# Changing a minibinder against an M67 family metallopeptidase

The target is an M67 family metallopeptidase from Novosphingobium.

Target sequence: MALFPPMLHNMGTRITVSRSALEALLAEAAGAHPLECCGLLWAGAGLDVARIEPCANVAENPADSFEIDPAALIAAHKAERAGEGRLAGYYHSHPNGRSGPSGRDRVQATGDGRQWAIVAGGAVTWWSDDPSGFTPLSYQTPSS

Starting binder sequence: MERLRKFEKYLREVLEYWKEIMREYESGDGKDEEKREREEKWLFHILERVLRRYLRSLLRRERR

Structure prediction before any mutation:
């Protein structure tokens, strides 16, 4: 079974995610419930996603929406320009358990090819923000 | 007052960073113009979100 990735998750690029980042995503969602948590995904150590950076959710209604603190977004962009990190993308949680991007998520997306991780129902789904919309990604957690 | 301070903080951060990008482009010979345009588009997107949030907070002010 582990030698055959799920067919549904093979429609896009397979990414590598550290076990610690996956565990941190689940912990952040659990700790923020019933509010949406959000933050940044950073690449590194030969992985597409090596760590997360939790950010303040500055949305007016954080129970059903998210907005990453603009200061955190600016700092991330500056760090990437300076060669101090590679921003893989963003994450947020859906406390209502709905997996996958919402209508609000699609409005926020810019089609820039960055990854979105969505935490719902104790699981993480991964998406690419393509110009044509969100494309599901398969993922694997290599041994540490 | 808290809304205005938060809006001013975000706006100042976006504009100061935009100035830094422009300064770096002017000191270079412009060989990364496509990168500069993508970064400006991204910053404009953030600025739009900051402004939209502020305007929504003003419109909801009377309904509290």

Every structure and effect on binding described here is a computed prediction, presumably a reasonable guess, and none has been measured.

## Step 1: R60N

The binder's loop residue Arg60 forms a salt bridge with the target's Glu60. What happens when it becomes a short, neutral asparagine?

Binding is predicted to stay about the same, so the starting design remains the reference, the best design so far. Asn60 only grazes Glu60, suggesting that the bridge contributes little.

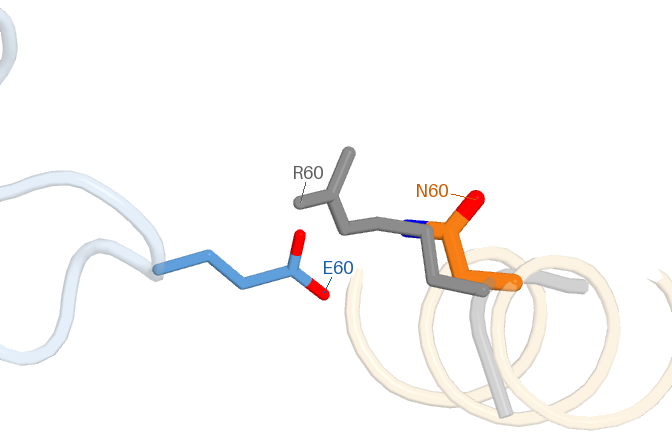
R60N beside the target's Glu60, with the old side chain gray, the new one orange and target residues blue. These views use one predicted model apiece and draw its polar contacts as dashes; the description keeps to bonds found in a majority of the models.

## Step 2: R53Y

On binder helix 2, Arg53 touches the target's Pro70 and pairs with its Glu67. How does tyrosine compare?

No real difference in binding is predicted, and the reference stands. Tyrosine cannot form the salt bridge, but the variant's pose is too uncertain to show what it does instead.

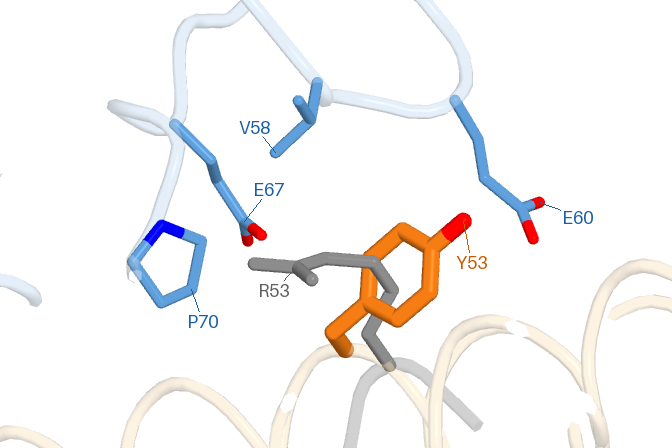
R53Y with the target's Val58, Glu60, Glu67 and Pro70.

## Step 3: V50Y

Val50, on binder helix 2, rests against the target's Pro70. What does a much larger ring do here?

Predicted binding hardly moves, and valine stays. The model cannot place this variant reliably, leaving its contacts unknown.

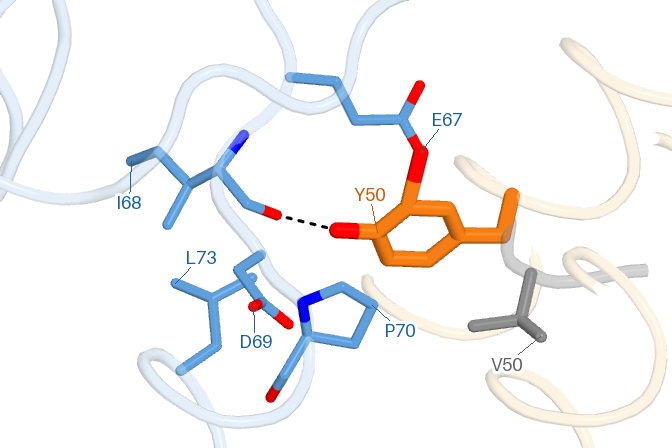
V50Y with the target's Glu67, Ile68, Asp69, Pro70 and Leu73.

## Step 4: Y17H

From binder helix 1, Tyr17 touches the target's Ile74, His77, Lys78 and Arg81, and hydrogen-bonds to His77. How does histidine fare?

The change is predicted to leave binding much as it is, and is not kept. His17 retains only the Lys78 contact, so the contacts do not explain why it is tolerated.

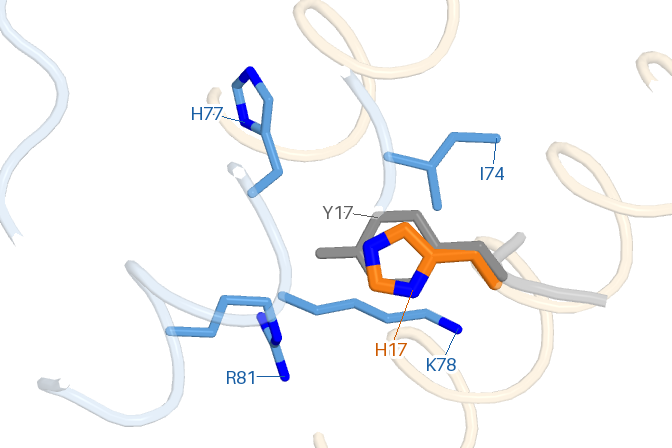
Y17H with the target's Ile74, His77, Lys78 and Arg81.

## Step 5: E20Y

Glu20, on binder helix 1, makes a salt bridge with the target's Lys78. What follows if tyrosine replaces it?

The prediction is for similar binding, so Glu20 remains. The new pose is uncertain, though the result hints that this charge pair is dispensable.

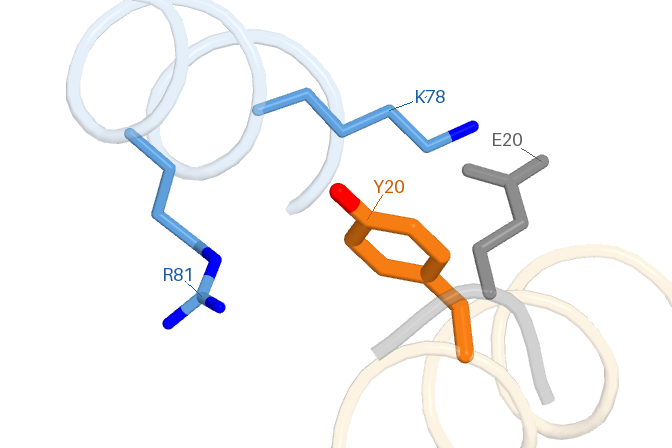
E20Y with the target's Lys78 and Arg81.

## Step 6: V14Y and R49K

The binder's Val14 (helix 1) touches the target's Ile74, while its Arg49 (helix 2) lies against the target's Gln108 and hydrogen-bonds to that residue's backbone. What do tyrosine and lysine do together?

The pair has little predicted effect on binding, and neither is kept. With the pose in doubt and the changes made together, their separate roles are unknown.

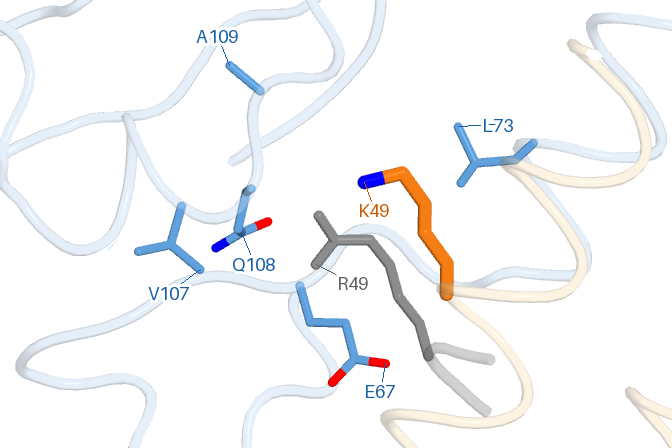
R49K with the target's Glu67, Leu73, Val107, Gln108 and Ala109.

## Step 7: R60L

The binder's Arg60 still pairs with the target's Glu60. How does nonpolar leucine compare?

Binding is expected to be about equal, and the reference holds. No dependable pose emerges, but two neutral replacements now suggest that this position needs no charge.

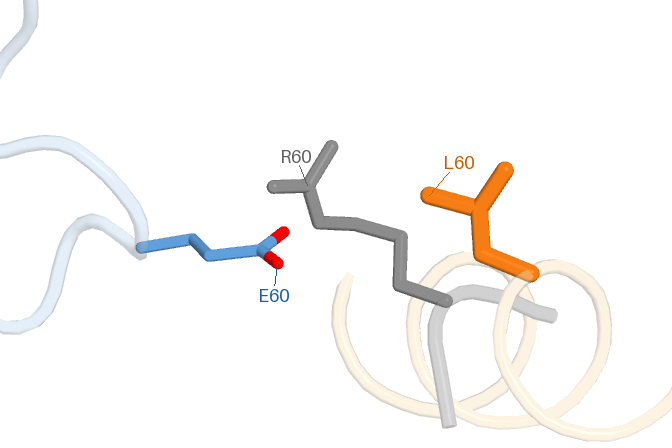
R60L near the target's Glu60, with the variant laid onto the earlier design's pose.

## Step 8: R49F

The binder's Arg49 touches the target's Gln108 and donates a hydrogen bond to its backbone. What if it becomes phenylalanine?

This change is predicted to impair binding and is dropped. The pose is uncertain, so any reason is tentative: lysine, tolerated alongside V14Y, is flexible, charged and able to donate hydrogen bonds, whereas phenylalanine is none of these.

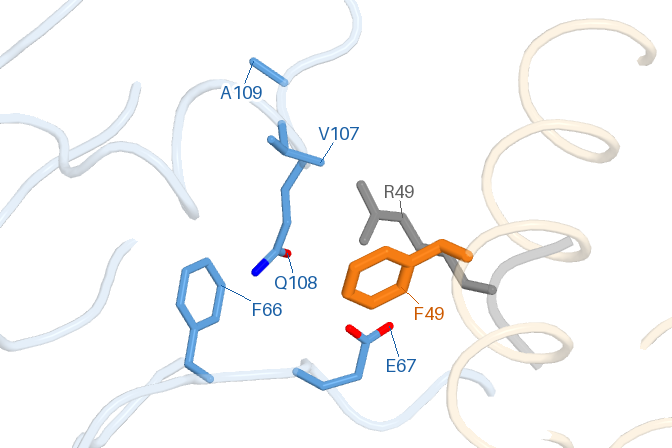
R49F near the target's Phe66, Glu67, Val107, Gln108 and Ala109, with the variant laid onto the earlier design's pose.

## Step 9: Y10E

Tyr10, on binder helix 1, touches the target's Pro70 and hydrogen-bonds to its Asp69. What does glutamate do in its place?

Y10E is predicted to improve binding greatly, and this design becomes the reference. Glu10 keeps the Pro70 contact but brings a like charge near Asp69. Elsewhere, the binder's Glu39 gains a hydrogen bond to the target's His77, while the binder's Tyr17 leaves the target's Arg81 and its Lys35 approaches that positive residue. These contacts do not explain so large a gain.

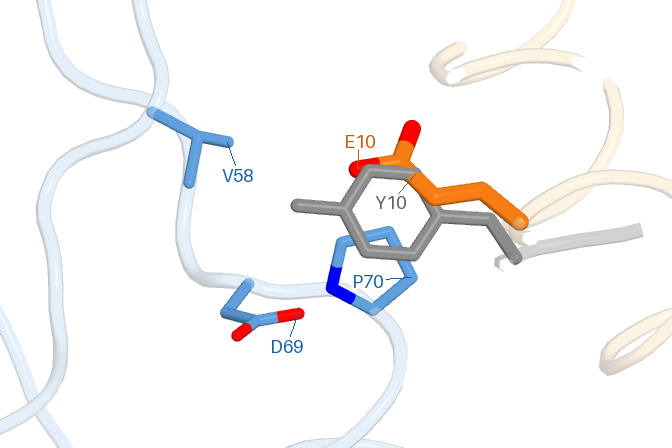
Y10E with the target's Val58, Asp69 and Pro70.

## Step 10: R52S and S57N

On binder helix 2, Arg52 just brushes the target's Val107, and Ser57 its Glu60. How do serine and asparagine fare?

Together they are predicted to impair binding, so both are discarded. Ser52 has no lasting target contact, and Asn57 still only skims Glu60. Both residues favor helices less than arginine does, which might matter, but neither change can be singled out.

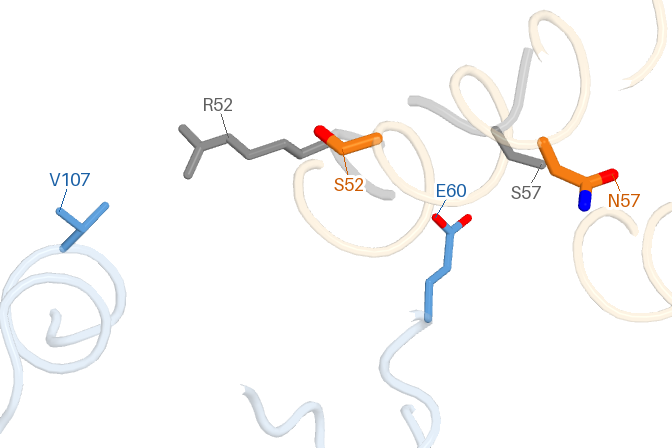
R52S and S57N with the target's Glu60 and Val107.

## Step 11: H45N and I46L

Also on binder helix 2, His45 touches the target's Thr110, and Ile46 its Leu73. What comes of asparagine and leucine here?

The pair is predicted to improve binding, and both enter the reference. Asn45 nearly loses Thr110, while Leu46 meets Pro70 and Ile74 instead of Leu73. A better fit to this nonpolar patch is plausible, although neither change is tested alone.

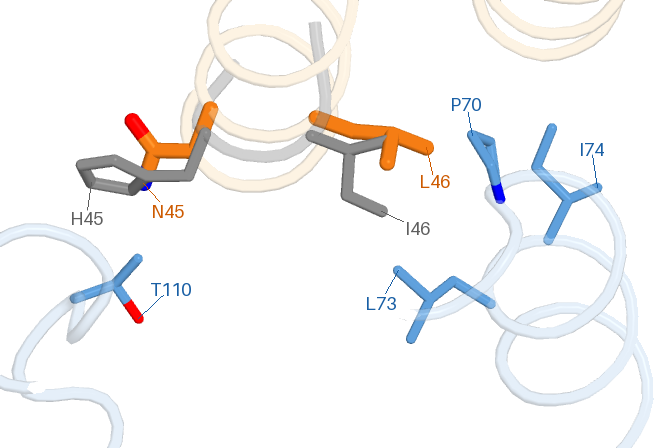
H45N and I46L with the target's Pro70, Leu73, Ile74 and Thr110.

## Step 12: E13L

In the reference, Glu13 on binder helix 1 makes only glancing contact with the target's Ala71 and Ile74. How does leucine compare?

Leucine is predicted to improve binding and is carried forward. It settles against both residues, whose nonpolar surfaces probably suit it better than a charged side chain. The binder's Trp42 also reaches Ile74, its Glu20 regains the bridge to the target's Lys78, and its Glu10 no longer sits close to the target's Asp69.

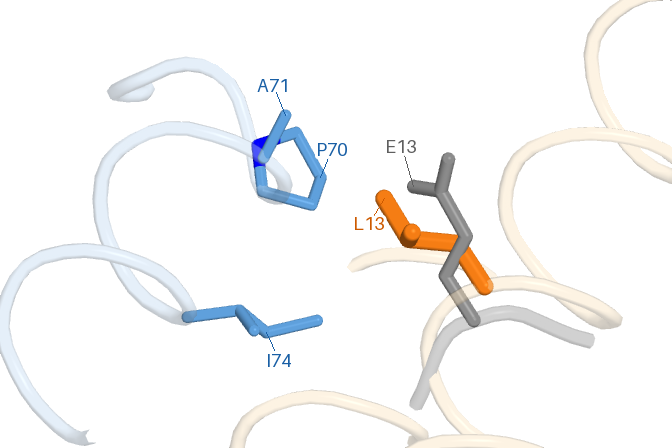
E13L with the target's Pro70, Ala71 and Ile74.

## Step 13: I21L

Ile21, on binder helix 1, lies against the target's Arg81. What does its isomer leucine do?

The swap is predicted to impair binding, so isoleucine stays. Leu21 still touches Arg81, and the binder gains contacts with the target's Arg81, Gln108 and Thr110. However, the binder's Tyr17 loses a hydrogen bond to the target's Lys78 backbone, and its Trp42 leaves the target's Ile74. The altered shape may disturb how the helices sit.

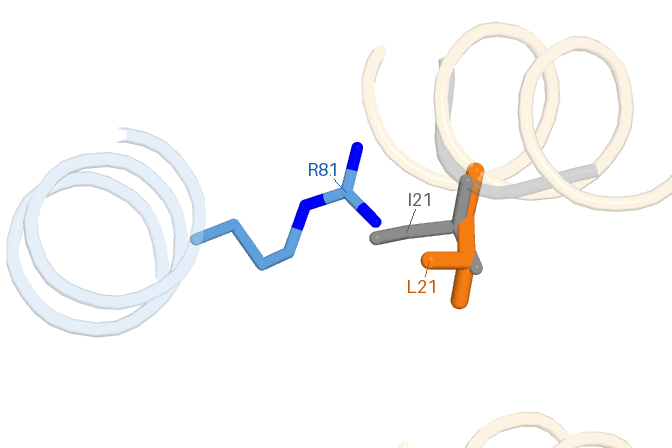
I21L beside the target's Arg81, with the old binder laid onto the new pose.

## Step 14: K35D and S57T

On binder helix 2, Lys35 has no persistent target contact, while Ser57 now touches the target's Glu60. What do aspartate and threonine bring?

They are predicted to impair binding, and the reference stands. Asp35 stays clear of the target, and Thr57 hydrogen-bonds to Glu60. The binder's Glu20 loses its bridge to the target's Lys78, and its Glu10 nears the target's Asp69 again. The cause cannot be assigned to either change.

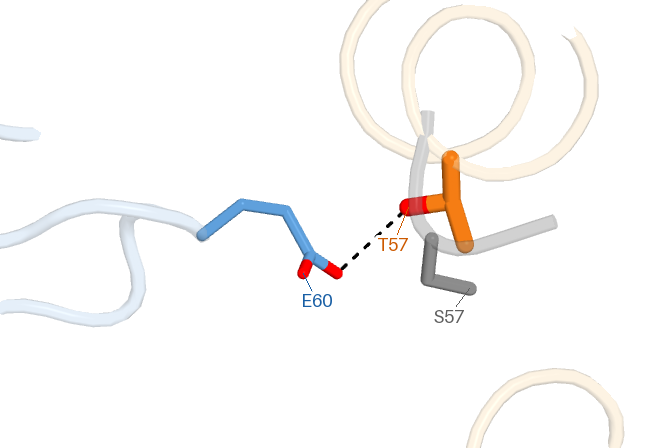
S57T with the target's Glu60.

## Step 15: E62Q

The binder's loop residue Glu62 only grazes the target's Glu60. Does removing its charge matter?

Predicted binding is essentially unchanged, and glutamate stays. Gln62 makes no stable target contact, so this position is probably too peripheral to matter much.

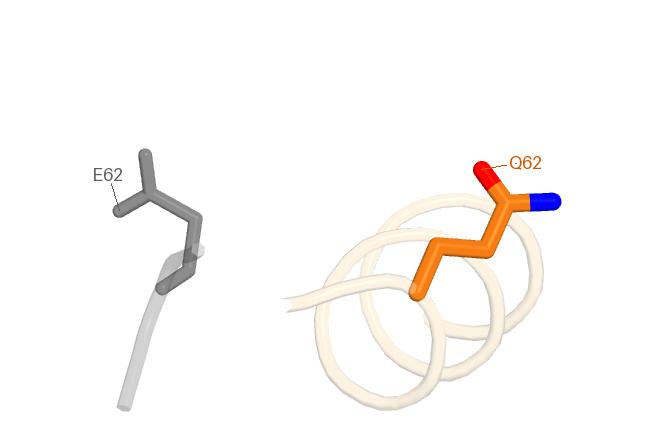
E62Q, with the old binder laid onto the new pose and no target residue close enough to draw.

## Step 16: E24D and E48M

The binder's Glu24 (helix 1) pairs with the target's Arg81, while its Glu48 (helix 2) makes no regular target contact. How do aspartate and methionine fare?

Binding is predicted to hold level, and neither is adopted. Asp24 keeps the salt bridge and Met48 stays off the target, which may explain the tolerance.

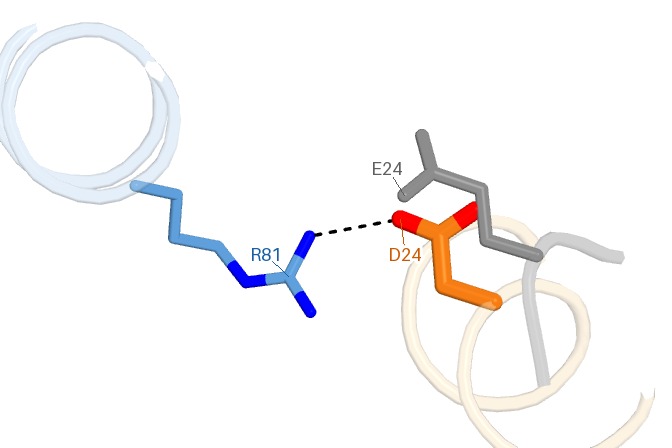
E24D with the target's Arg81.

## Step 17: E39D

Glu39, on binder helix 2, touches the target's His77 and forms a salt bridge with its Arg81. What happens when the side chain is shortened?

The model predicts comparable binding, so Glu39 remains. Asp39 keeps the bridge and hydrogen-bonds to His77, suggesting that either acid can serve.

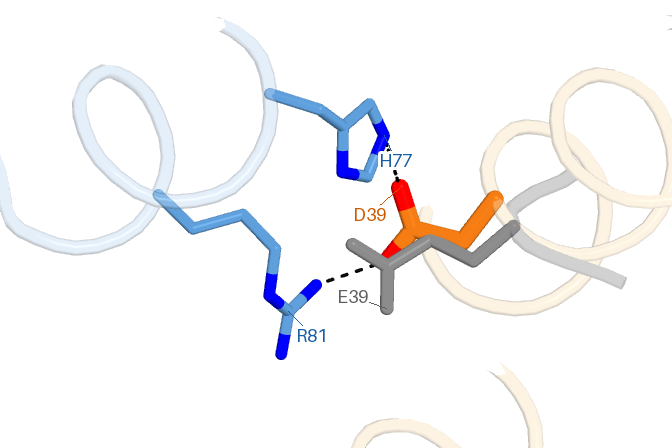
E39D with the target's His77 and Arg81.

## Step 18: E39R

The binder's Glu39 lies against the target's His77 and Arg81. What if its charge is reversed?

Arginine is predicted to impair binding and is not kept. Arg39 touches both residues, but a like charge beside Arg81 replaces the salt bridge. The binder's Tyr17 and Glu20 form new bonds to Arg81, and Tyr17 loses its bond to the target's Lys78 backbone. Since aspartate is tolerated, charge is the likely cause.

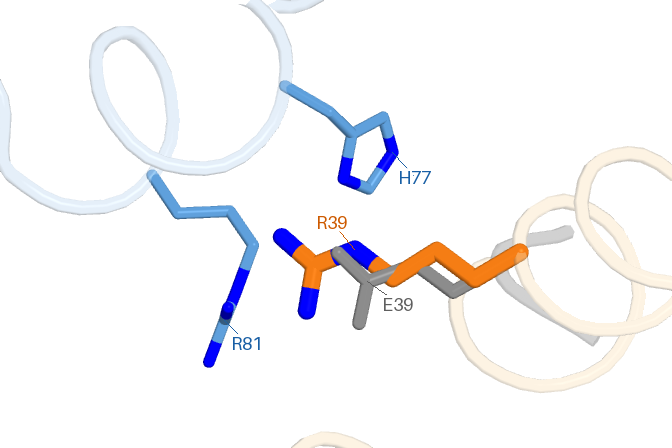
E39R with the target's His77 and Arg81.

## The resulting design

The best design comes from step 12 and carries Y10E, E13L, H45N and I46L. It is predicted to bind far better than the starting design, with a confidently modelled interface.

Final binder sequence: MERLRKFEKELRLVLEYWKEIMREYESGDGKDEEKREREEKWLFNLLERVLRRYLRSLLRRERR

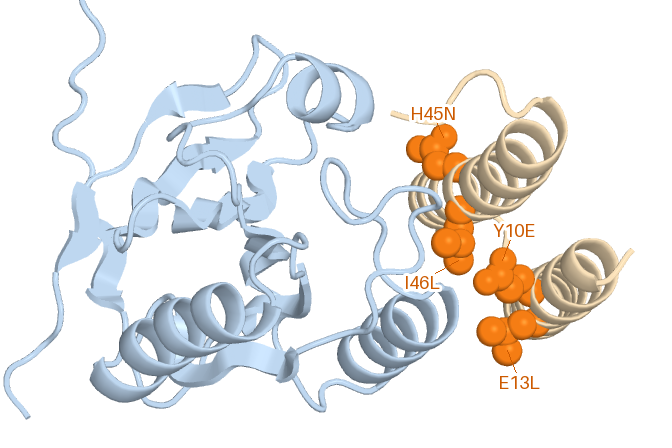
The final complex, with the target pale blue, the binder pale orange and side chains that differ from the start as orange spheres.

## What this target wants from a binder

The predictions favor nonpolar side chains over the target's Pro70, Ala71, Leu73 and Ile74, supplied by the binder's Leu13, Trp42, Leu46 and Val50. At binder position 10, beside Pro70, they strongly favor glutamate over tyrosine, for reasons the contacts leave open.

Around the target's Arg81, they favor an acid at binder position 39 and isoleucine over leucine at 21, with either acid tolerated at 24. The binder's Tyr17 spans the target's Ile74, His77 and Lys78, though histidine is tolerated. The salt bridges from binder positions 20, 53 and 60 appear replaceable, at least in the starting design.

The predictions argue against arginine at binder position 39, phenylalanine at 49, and the pairs R52S with S57N and K35D with S57T.